# Reshaping an antibody against a Pneumocystis protein

The target is a ribosomal protein/NADH dehydrogenase domain-containing protein from Pneumocystis, possibly just one domain of it.

Target sequence: MGRYVLPKHIKELRFHLCQISEESKNTRLFIRKAYPILKKNNPYIPVLIREALGVSPMLWVRYEYGKEENLSLEGLSVKECKERVNSLLFGT

Starting antibody Fv, numbered sequentially along each chain: VH: QVQLVQSGAEVKKPGSSVKVSCKASGGKFSTYYFSWVRQAPGQGLEWMGRINPNIDNTNYAQKFQGRVTITADKSTSTAYMELSSLRSEDTAVYYCARGNSIGNGYGDPLAYWGQGTLVTVSS VL: DIQMTQSPSSVSASVGDRVTITCRASQGISKFLAWYQQTPGKAPKLLIYAASKLQSGVPSRFSGSGSGTDFTLTISSLQPEDFATYYCQQELIQPWTFGPGTKVDIK

Modelled complex:
């Protein structure tokens, strides 16, 4: 619950993934579970889902002044996706 | 040629603080992550935390949360690690290391390391 | 935290030997694993990243393999400069924990 309240310096989240590939299956499952909680707890921060064929699963985080970081979600279980995303967004 | 040069060895008393510097050259400082890793005598490596100097964002290992502060000065291309409330168990060599380019989401391999700074905590 | 183990803790070997070191993660880490070499009195040196990719400037006798929980570092023909301690490190979830190390000693 508290783990999905984003730090104030985060301005946008973007998920890139393939809508049908097996490679992105667990990312799609993770997003399905996480998205409602993220939006409920952060209603004014965009959480964008960008699907395209053949795209490897990736999370992009945007900060002030257009600065960005990304995080590969390739090859992860739903649990591993959650843990890796939480580690980036919240530190510990 | 990438080079990380750390400040010299220090002897500290329990309860005090230490701040170790790490001056980077041979690349654009604010485009890389910088990590701090320590090694107690005869022991293995322990990741302490890192900084993204572009946005001044830090991540700390929970073990050090509340005692460690990692900062960066972009104008001097220098990263710093400050550890407070020192105990004898904090005696170690402290390394800074340059990680991956910011925006590369495939891990943070530590390709370049400073020479290490011995911090001795004794009463 | 993800715990990393290494096997063996030490090995005695001769120049020219093939040396294999294993690393195991307490949970799946995909390919988010690096290998480091450390000689006494020196900073660690990155050998392998992403489980199998050789860092620039590292001799081709070093190779890495594995995915998930089990990983291997192989030195195909041990050289005198390879007597050192080798550490794996996971890079999936912070803190990015290191294994305890494997010491490669001269026989």
């Amino acid at each position: 619950m508290g783990r999905y309240v984003l730090p104030k310096h985060i301005k946008e989240l973007r998920f890139h993934l393939c809508q049908i590939s097996e490679e992105s299956k667990n990312t799609r499952l993770f997003i399905r579970k996480a998205y409602p909680i993220l939006k409920k707890n952060n209603p004014y921060i965009p959480v964008l889902i960008r699907e395209a064929l053949g795209v490897s699963p990736m999370l992009w985080v945007r900060y002030e002044y257009g600065k960005e970081e990304n995080l590969s979600l390739e090859g992860l279980s739903v649990k591993e996706c959650k843990e890796r995303v939480n580690s980036l967004l919240f530190g510990t | 040629q990438v080079q990380l040069v750390q400040s010299g060895a220090e002897v500290k008393k329990p309860g005090s603080s230490v701040k170790v510097s790490c001056k980077a050259s041979g690349g654009k400082f604010s485009t890389y992550y910088f990590s701090w890793v320590r090694q107690a005598p005869g022991q293995g490596l322990e990741w302490m935390g890192r900084i993204n100097p572009n946005i001044d964002n830090t991540n700390y290992a929970q073990k050090f949360q509340g005692r460690v502060t990692i900062t960066a000065d972009k104008s001097t291309s220098t990263a710093y690690m400050e550890l407070s409330s020192l105990r004898s168990e904090d005696t170690a060599v402290y390394y800074c290391a340059r990680g991956n380019s910011i925006g590369n989401g495939y891990g943070d391999p530590l390709a370049y390391w400073g020479q290490g700074t011995l911090v001795t905590v004794s009463s | 935290d993800i715990q990393m183990t290494q096997s063996p803790s030490s090995v005695s070997a001769s120049v020219g030997d093939r040396v294999t070191i294993t690393c195991r993660a307490s949970q799946g880490i995909s390919k988010f694993l690096a290998w480091y070499q450390q000689t006494p009195g020196k900073a660690p040196k990155l050998l392998i990243y992403a489980a199998s990719k050789l860092q620039s400037g590292v001799p081709s006798r070093f190779s890495g393999s594995g995915s998930g929980t089990d990983f291997t570092l192989t030195i195909s023909s041990l050289q005198p400069e390879d007597f050192a301690t080798y550490y794996c490190q996971q890079e999936l979830i912070q803190p990015w924990t290191f294994g305890p190390g494997t010491k490669v000693d001269i026989k």

Every structure here, and every gain or loss in binding, is a computed estimate rather than a measurement.

## CDR-H3 and the target's N70

The first step is heavy G103F, at a glycine whose backbone hydrogen-bonds to the target's N70. The replacement is predicted to strengthen binding, and this variant becomes the current lead.

The backbone bond survives, and the new contacts appear elsewhere. Light S30 bonds to the backbone of target G75, light K31 forms a salt bridge with target E74, and light I93 rests against target S87, although heavy Y33 stops packing on target E69. Giving up a flexible glycine may steady the loop and adjust how the whole antibody sits.

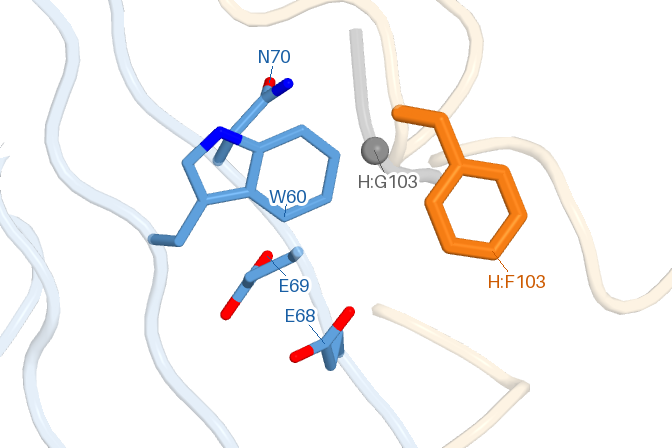
Heavy G103F beside target W60, E68, E69 and N70, with the old side chain gray, the new one orange and the target's residues blue. In every panel, a dashed line is a polar contact in that particular model; the text goes by what most predictions agree on, which may be fewer bonds.

## CDR-L1, CDR-L3 and CDR-H2

Light S30L/Q94T changes two hydrogen-bonding residues: S30 bonds to the backbone of target G75, and Q94 to target S87. The modelled interaction gets much weaker. The variant has no reliable docked position, so its contacts cannot be read. Leucine lacks serine's hydroxyl and threonine has less reach than glutamine, but either replacement could be responsible.

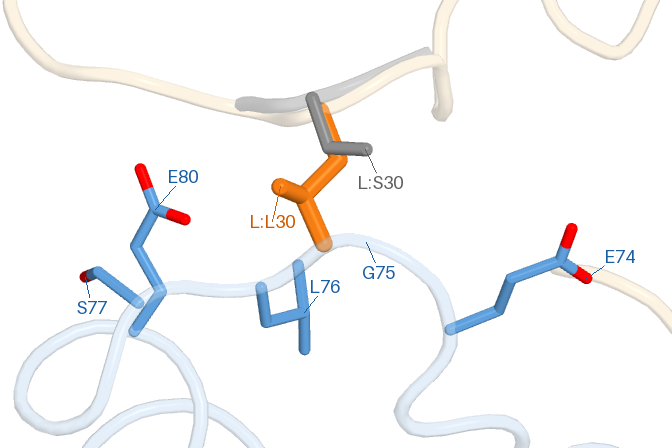
Light S30L, overlaid on the lead's pose, near target E74, G75, L76 and E80.

The next step pairs heavy N52F with light F32L. Heavy N52 hydrogen-bonds to target E69, while light F32 lies against target L76 and R84. The result is a far poorer predicted binder, again with no dependable pose. A polar group and a broad aromatic face disappear together, and their costs cannot be separated.

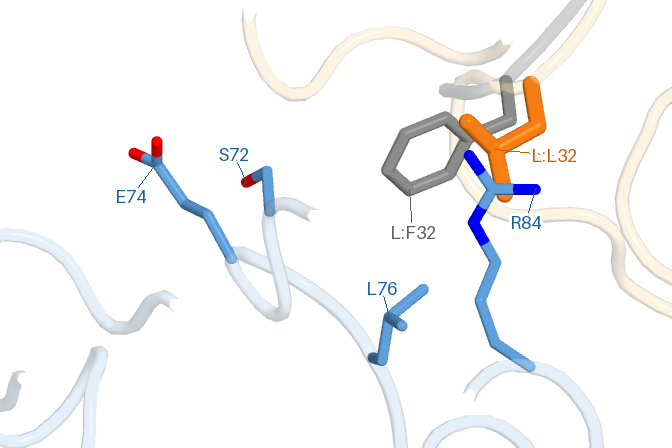
Light F32L with target S72, E74, L76 and R84.

Light G28I adds a branched side chain to a CDR-L1 glycine that only grazes target E80. This is predicted to weaken binding. The isoleucine does pack against E80, but a hydrocarbon is a poor partner for a carboxylate, and the loop may need glycine's backbone freedom.

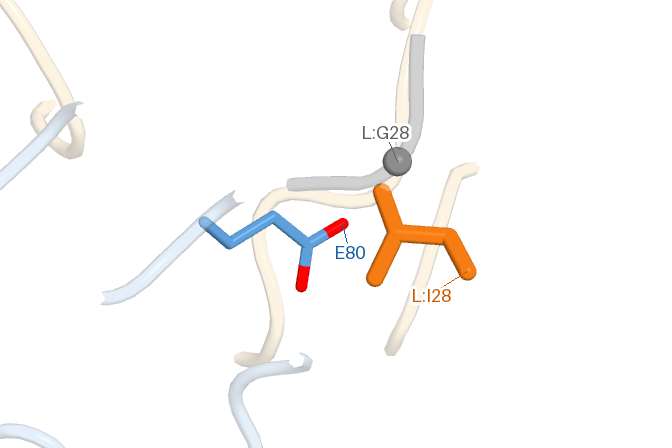
Light G28I next to target E80.

In CDR-L3, light I93L swaps isomers at a residue lying across the target's helical E83, R84 and S87. The modelled interaction gets weaker. Leucine keeps E83 and R84 but loses S87, and neighboring light Q94 loses its backbone hydrogen bond to that serine. Since the two side chains are the same size, the position of the branch probably matters.

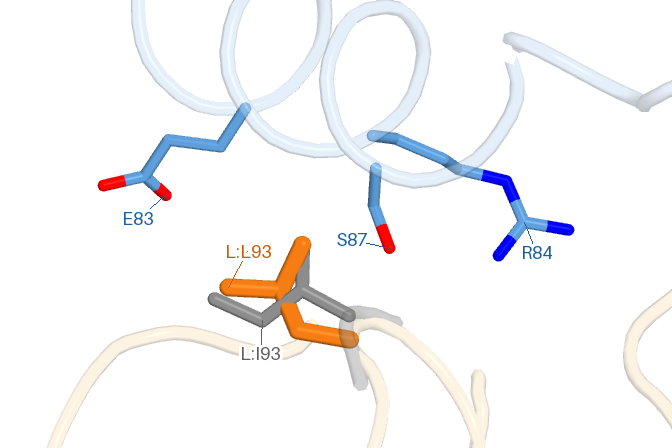
Light I93L against target E83, R84 and S87.

## The heavy chain by H9 and the target's strand

Heavy N57L/I102F alters two residues with only slight contacts: N57 in CDR-H2 skims target H9, and I102 in CDR-H3 skims target E68, E69 and N70. The pair makes a better predicted binder, and both replacements join the current lead.

Heavy L57 now packs on H9, while heavy F102 packs on E69 and forms a backbone-to-backbone hydrogen bond with N70. Closer contact at these sites seems to outweigh the loss of the salt bridge between light K31 and target E74, though neither replacement can be credited alone.

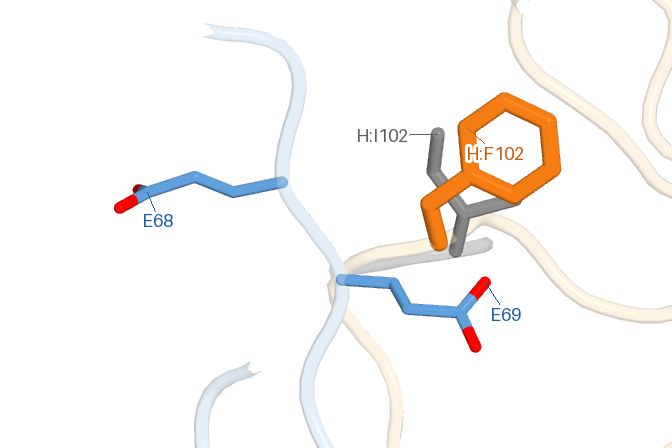
Heavy I102F beside target E68 and E69.

Heavy G105R follows. This glycine uses its backbone to hydrogen-bond with target N70 and R84 and with the backbone of target S72. Predicted binding weakens sharply.

All three bonds vanish, and the arginine merely brushes target M58, N70 and S72. Heavy F103 also loses its bond to N70, and heavy Y106 lets go of target S72 and E74. A side chain here probably keeps the loop from lying close against the strand.

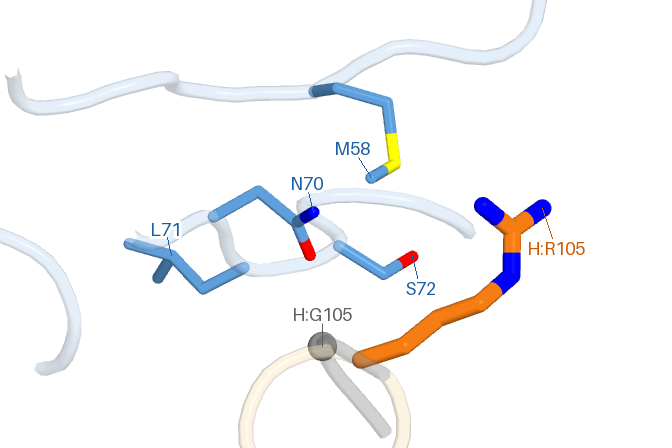
Heavy G105R among target M58, N70, L71 and S72.

## CDR-L3 and the target's helix

Light I93R puts a long, charged residue in place of the isoleucine, which in the current lead rests on target E83 and S87. The modelled interaction becomes far weaker.

A salt bridge to E83 might seem likely, yet the arginine finds no lasting contact with the target. Heavy L57 leaves target H9, and the hydrogen bonds from heavy G105 to target R84 and from light Q27 to E83 break. As with leucine, isoleucine's particular shape appears hard to replace.

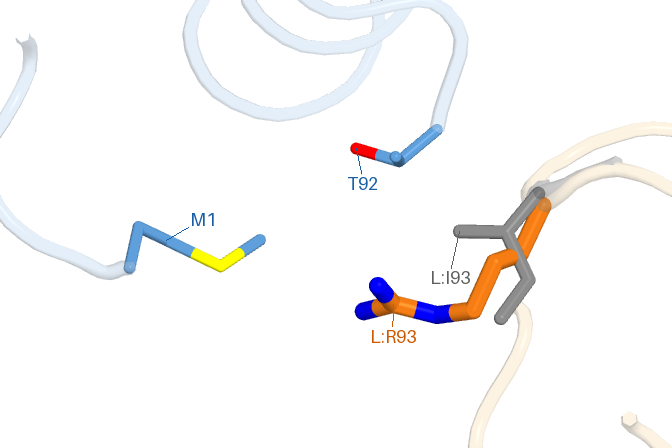
Light I93R, with the earlier antibody overlaid on the new pose and target M1 and T92 drawn.

## Along CDR-H3

Heavy N100L changes a residue that has no consistent contact with the target. It is predicted to strengthen binding and is carried into the current lead.

The leucine makes no consistent contact either. However, heavy F103 now packs on target E69, light S30 bonds to the backbone of target E74, and light K31 regains its salt bridge with E74, while heavy Y106 loses its bond to that residue. The effect is presumably indirect, perhaps through the way CDR-H3 is supported.

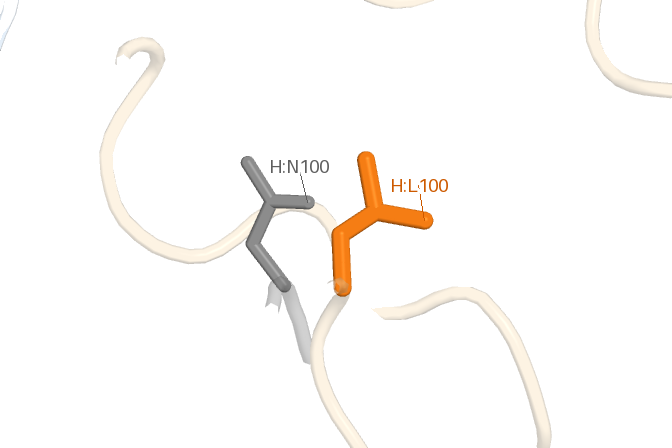
Heavy N100L, with no target residue near enough to be drawn.

With heavy F102R, a positive charge replaces the ring that packs on target E69, at a position whose backbone pairs with target N70. This variant is a much poorer predicted binder.

Arginine keeps both contacts but forms no salt bridge with E69. Heavy N52 and N54 gain hydrogen bonds to target E69 and K67, respectively, but light S30 and K31 both lose target E74, and heavy K74 comes near the like-charged K67. A flat, nonpolar ring may seat the antibody better than a flexible, charged chain does.

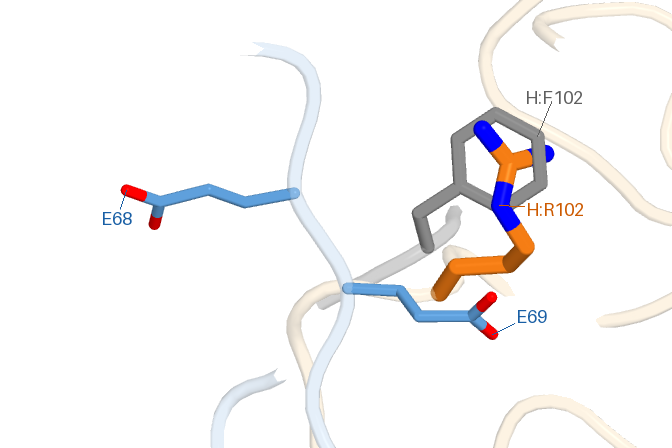
Heavy F102R beside target E68 and E69.

## Around the target's R84 and S72

Light E91D shortens by one carbon a CDR-L3 residue whose backbone hydrogen-bonds to target R84. The replacement is predicted to weaken binding greatly.

That bond remains, and heavy I55 and light L92 gain packing on target H9 and E80, respectively. But heavy G105 loses its bond to R84, and light I93 and Q94 lose their hold on target S87. Glutamate's length may help organize the loops from within the antibody.

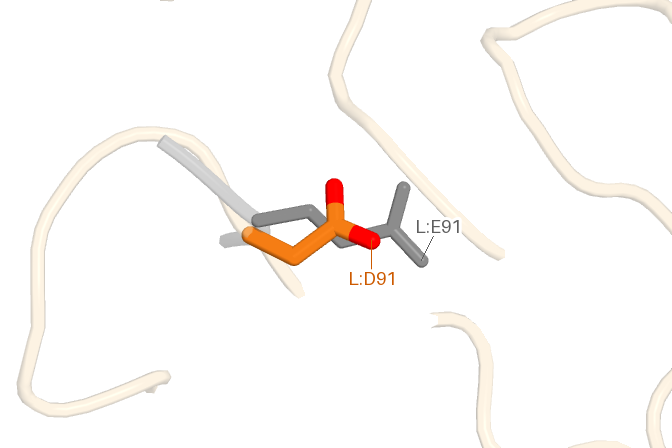
Light E91D, with no target residue within drawing range.

Heavy G105N tries a modest polar side chain at the glycine whose backbone bonds to target N70, S72 and R84. The modelled interaction gets far weaker.

Asparagine packs on target M58 and bonds to N70, but the original backbone network is gone. Light I93 and Q94 also lose contacts with target S87, and heavy K74 nears target K67. Taken with the arginine result, this suggests that even a small side chain is hard to accommodate.

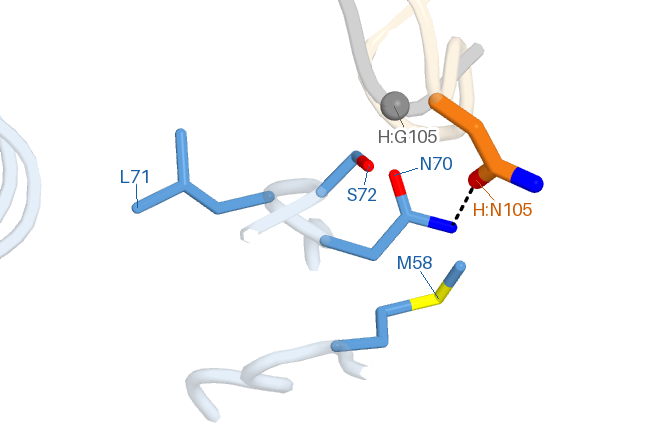
Heavy G105N among target M58, N70, L71 and S72.

## The heavy chain near E69 and H9, with CDR-L3

Heavy F102H offers a smaller, more polar ring where phenylalanine packs on target E69 and pairs its backbone with target N70. Predicted binding weakens, though less than with arginine.

Both contacts persist, and heavy N54 adds a backbone bond to target K67, so the contacts do not explain the decline. One reading is that this site prefers a large, nonpolar face, which histidine only partly supplies.

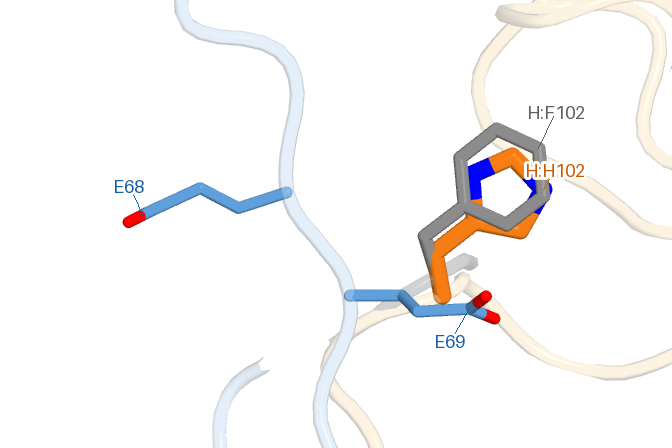
Heavy F102H beside target E68 and E69.

The next step combines heavy L57T with light E91D. The leucine packs on target H9, and the glutamate's backbone bonds to target R84. Together they give a far poorer predicted binder with no trustworthy pose. Light E91D was already very costly alone, so this says little about threonine at heavy position 57.

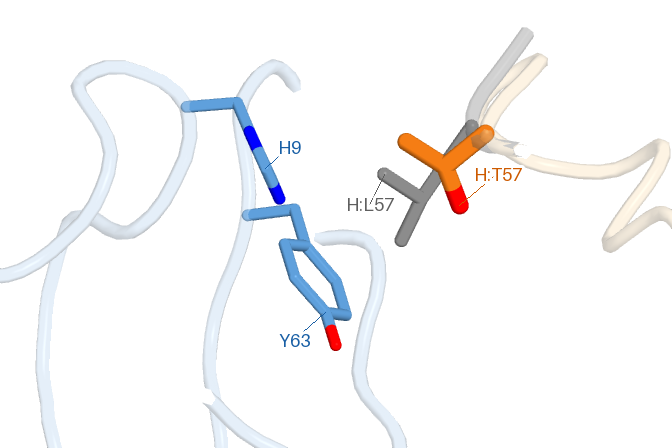
Heavy L57T near target H9 and Y63.

## CDR-L1 and CDR-H3 near the helix

Light G28H places a polar ring at the glycine that grazes target E80. The modelled interaction gets weaker. Histidine both packs on E80 and hydrogen-bonds to it, while light Q94 loses its bond to the backbone of target S87. Polar and nonpolar replacements have both added contact here without benefit, which suggests that glycine matters for the loop's shape.

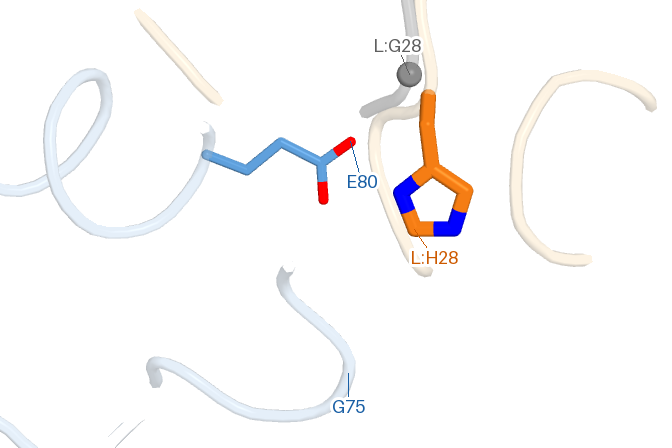
Light G28H near target G75 and E80.

Heavy Y106R replaces a tyrosine that, in the current lead, only just reaches target R84. It is predicted to weaken binding substantially.

The arginine is no more engaged with R84. Heavy Y33 stops packing on target E69, and light K31 loses its salt bridge to target E74. Heavy N54 gains a backbone bond to target K67, but heavy K74 also approaches that lysine. Repulsion from R84 or the loss of a ring that supports the loop could each contribute.

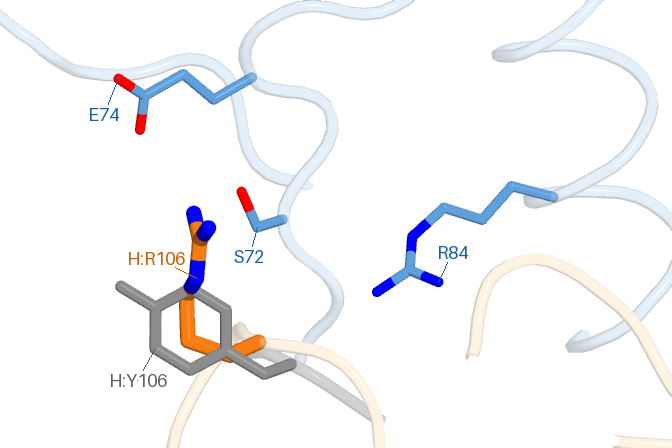
Heavy Y106R with target S72, E74 and R84.

## The whole interface

The best design carries heavy N57L/N100L/I102F/G103F and an unchanged light chain. It is a far better predicted binder than the starting antibody, and its interface is modelled with confidence.

Final sequence: VH: QVQLVQSGAEVKKPGSSVKVSCKASGGKFSTYYFSWVRQAPGQGLEWMGRINPNIDLTNYAQKFQGRVTITADKSTSTAYMELSSLRSEDTAVYYCARGLSFFNGYGDPLAYWGQGTLVTVSS VL: DIQMTQSPSSVSASVGDRVTITCRASQGISKFLAWYQQTPGKAPKLLIYAASKLQSGVPSRFSGSGSGTDFTLTISSLQPEDFATYYCQQELIQPWTFGPGTKVDIK

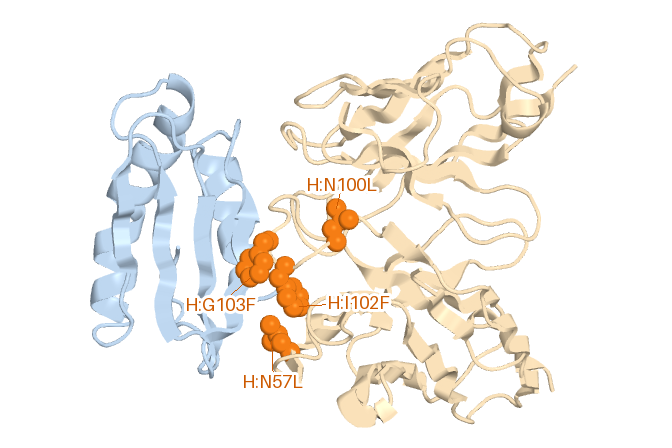
The final complex, with the target pale blue, the antibody pale orange and side chains that differ from the start shown as orange spheres.

Along the target's strand, the predictions favor backbone hydrogen bonds flanked by aromatic rings. Heavy G105 bonds to target N70, S72 and R84 and is best left without a side chain. Heavy F102 and Y33 cover target E69, and heavy F103 ends up against target W60 and E68 through N70. Leucine suits heavy position 100, apparently indirectly, and heavy L57 packs on target H9, though its own contribution is not isolated.

On the target's helix and adjoining loop, the predictions favor the original light chain. Its F32 and L92 cover target L76 and R84, I93 fits against target E83 and S87, and Q94 bonds to S87. Light S30 and K31 supply a hydroxyl and a positive charge for target E74.

The models argue against adding side chains at heavy G105 or light G28, shortening light E91, or reshaping light I93. They also disfavor arginine at heavy 102, 105 and 106 and light 93, even where an acidic target residue lies close by.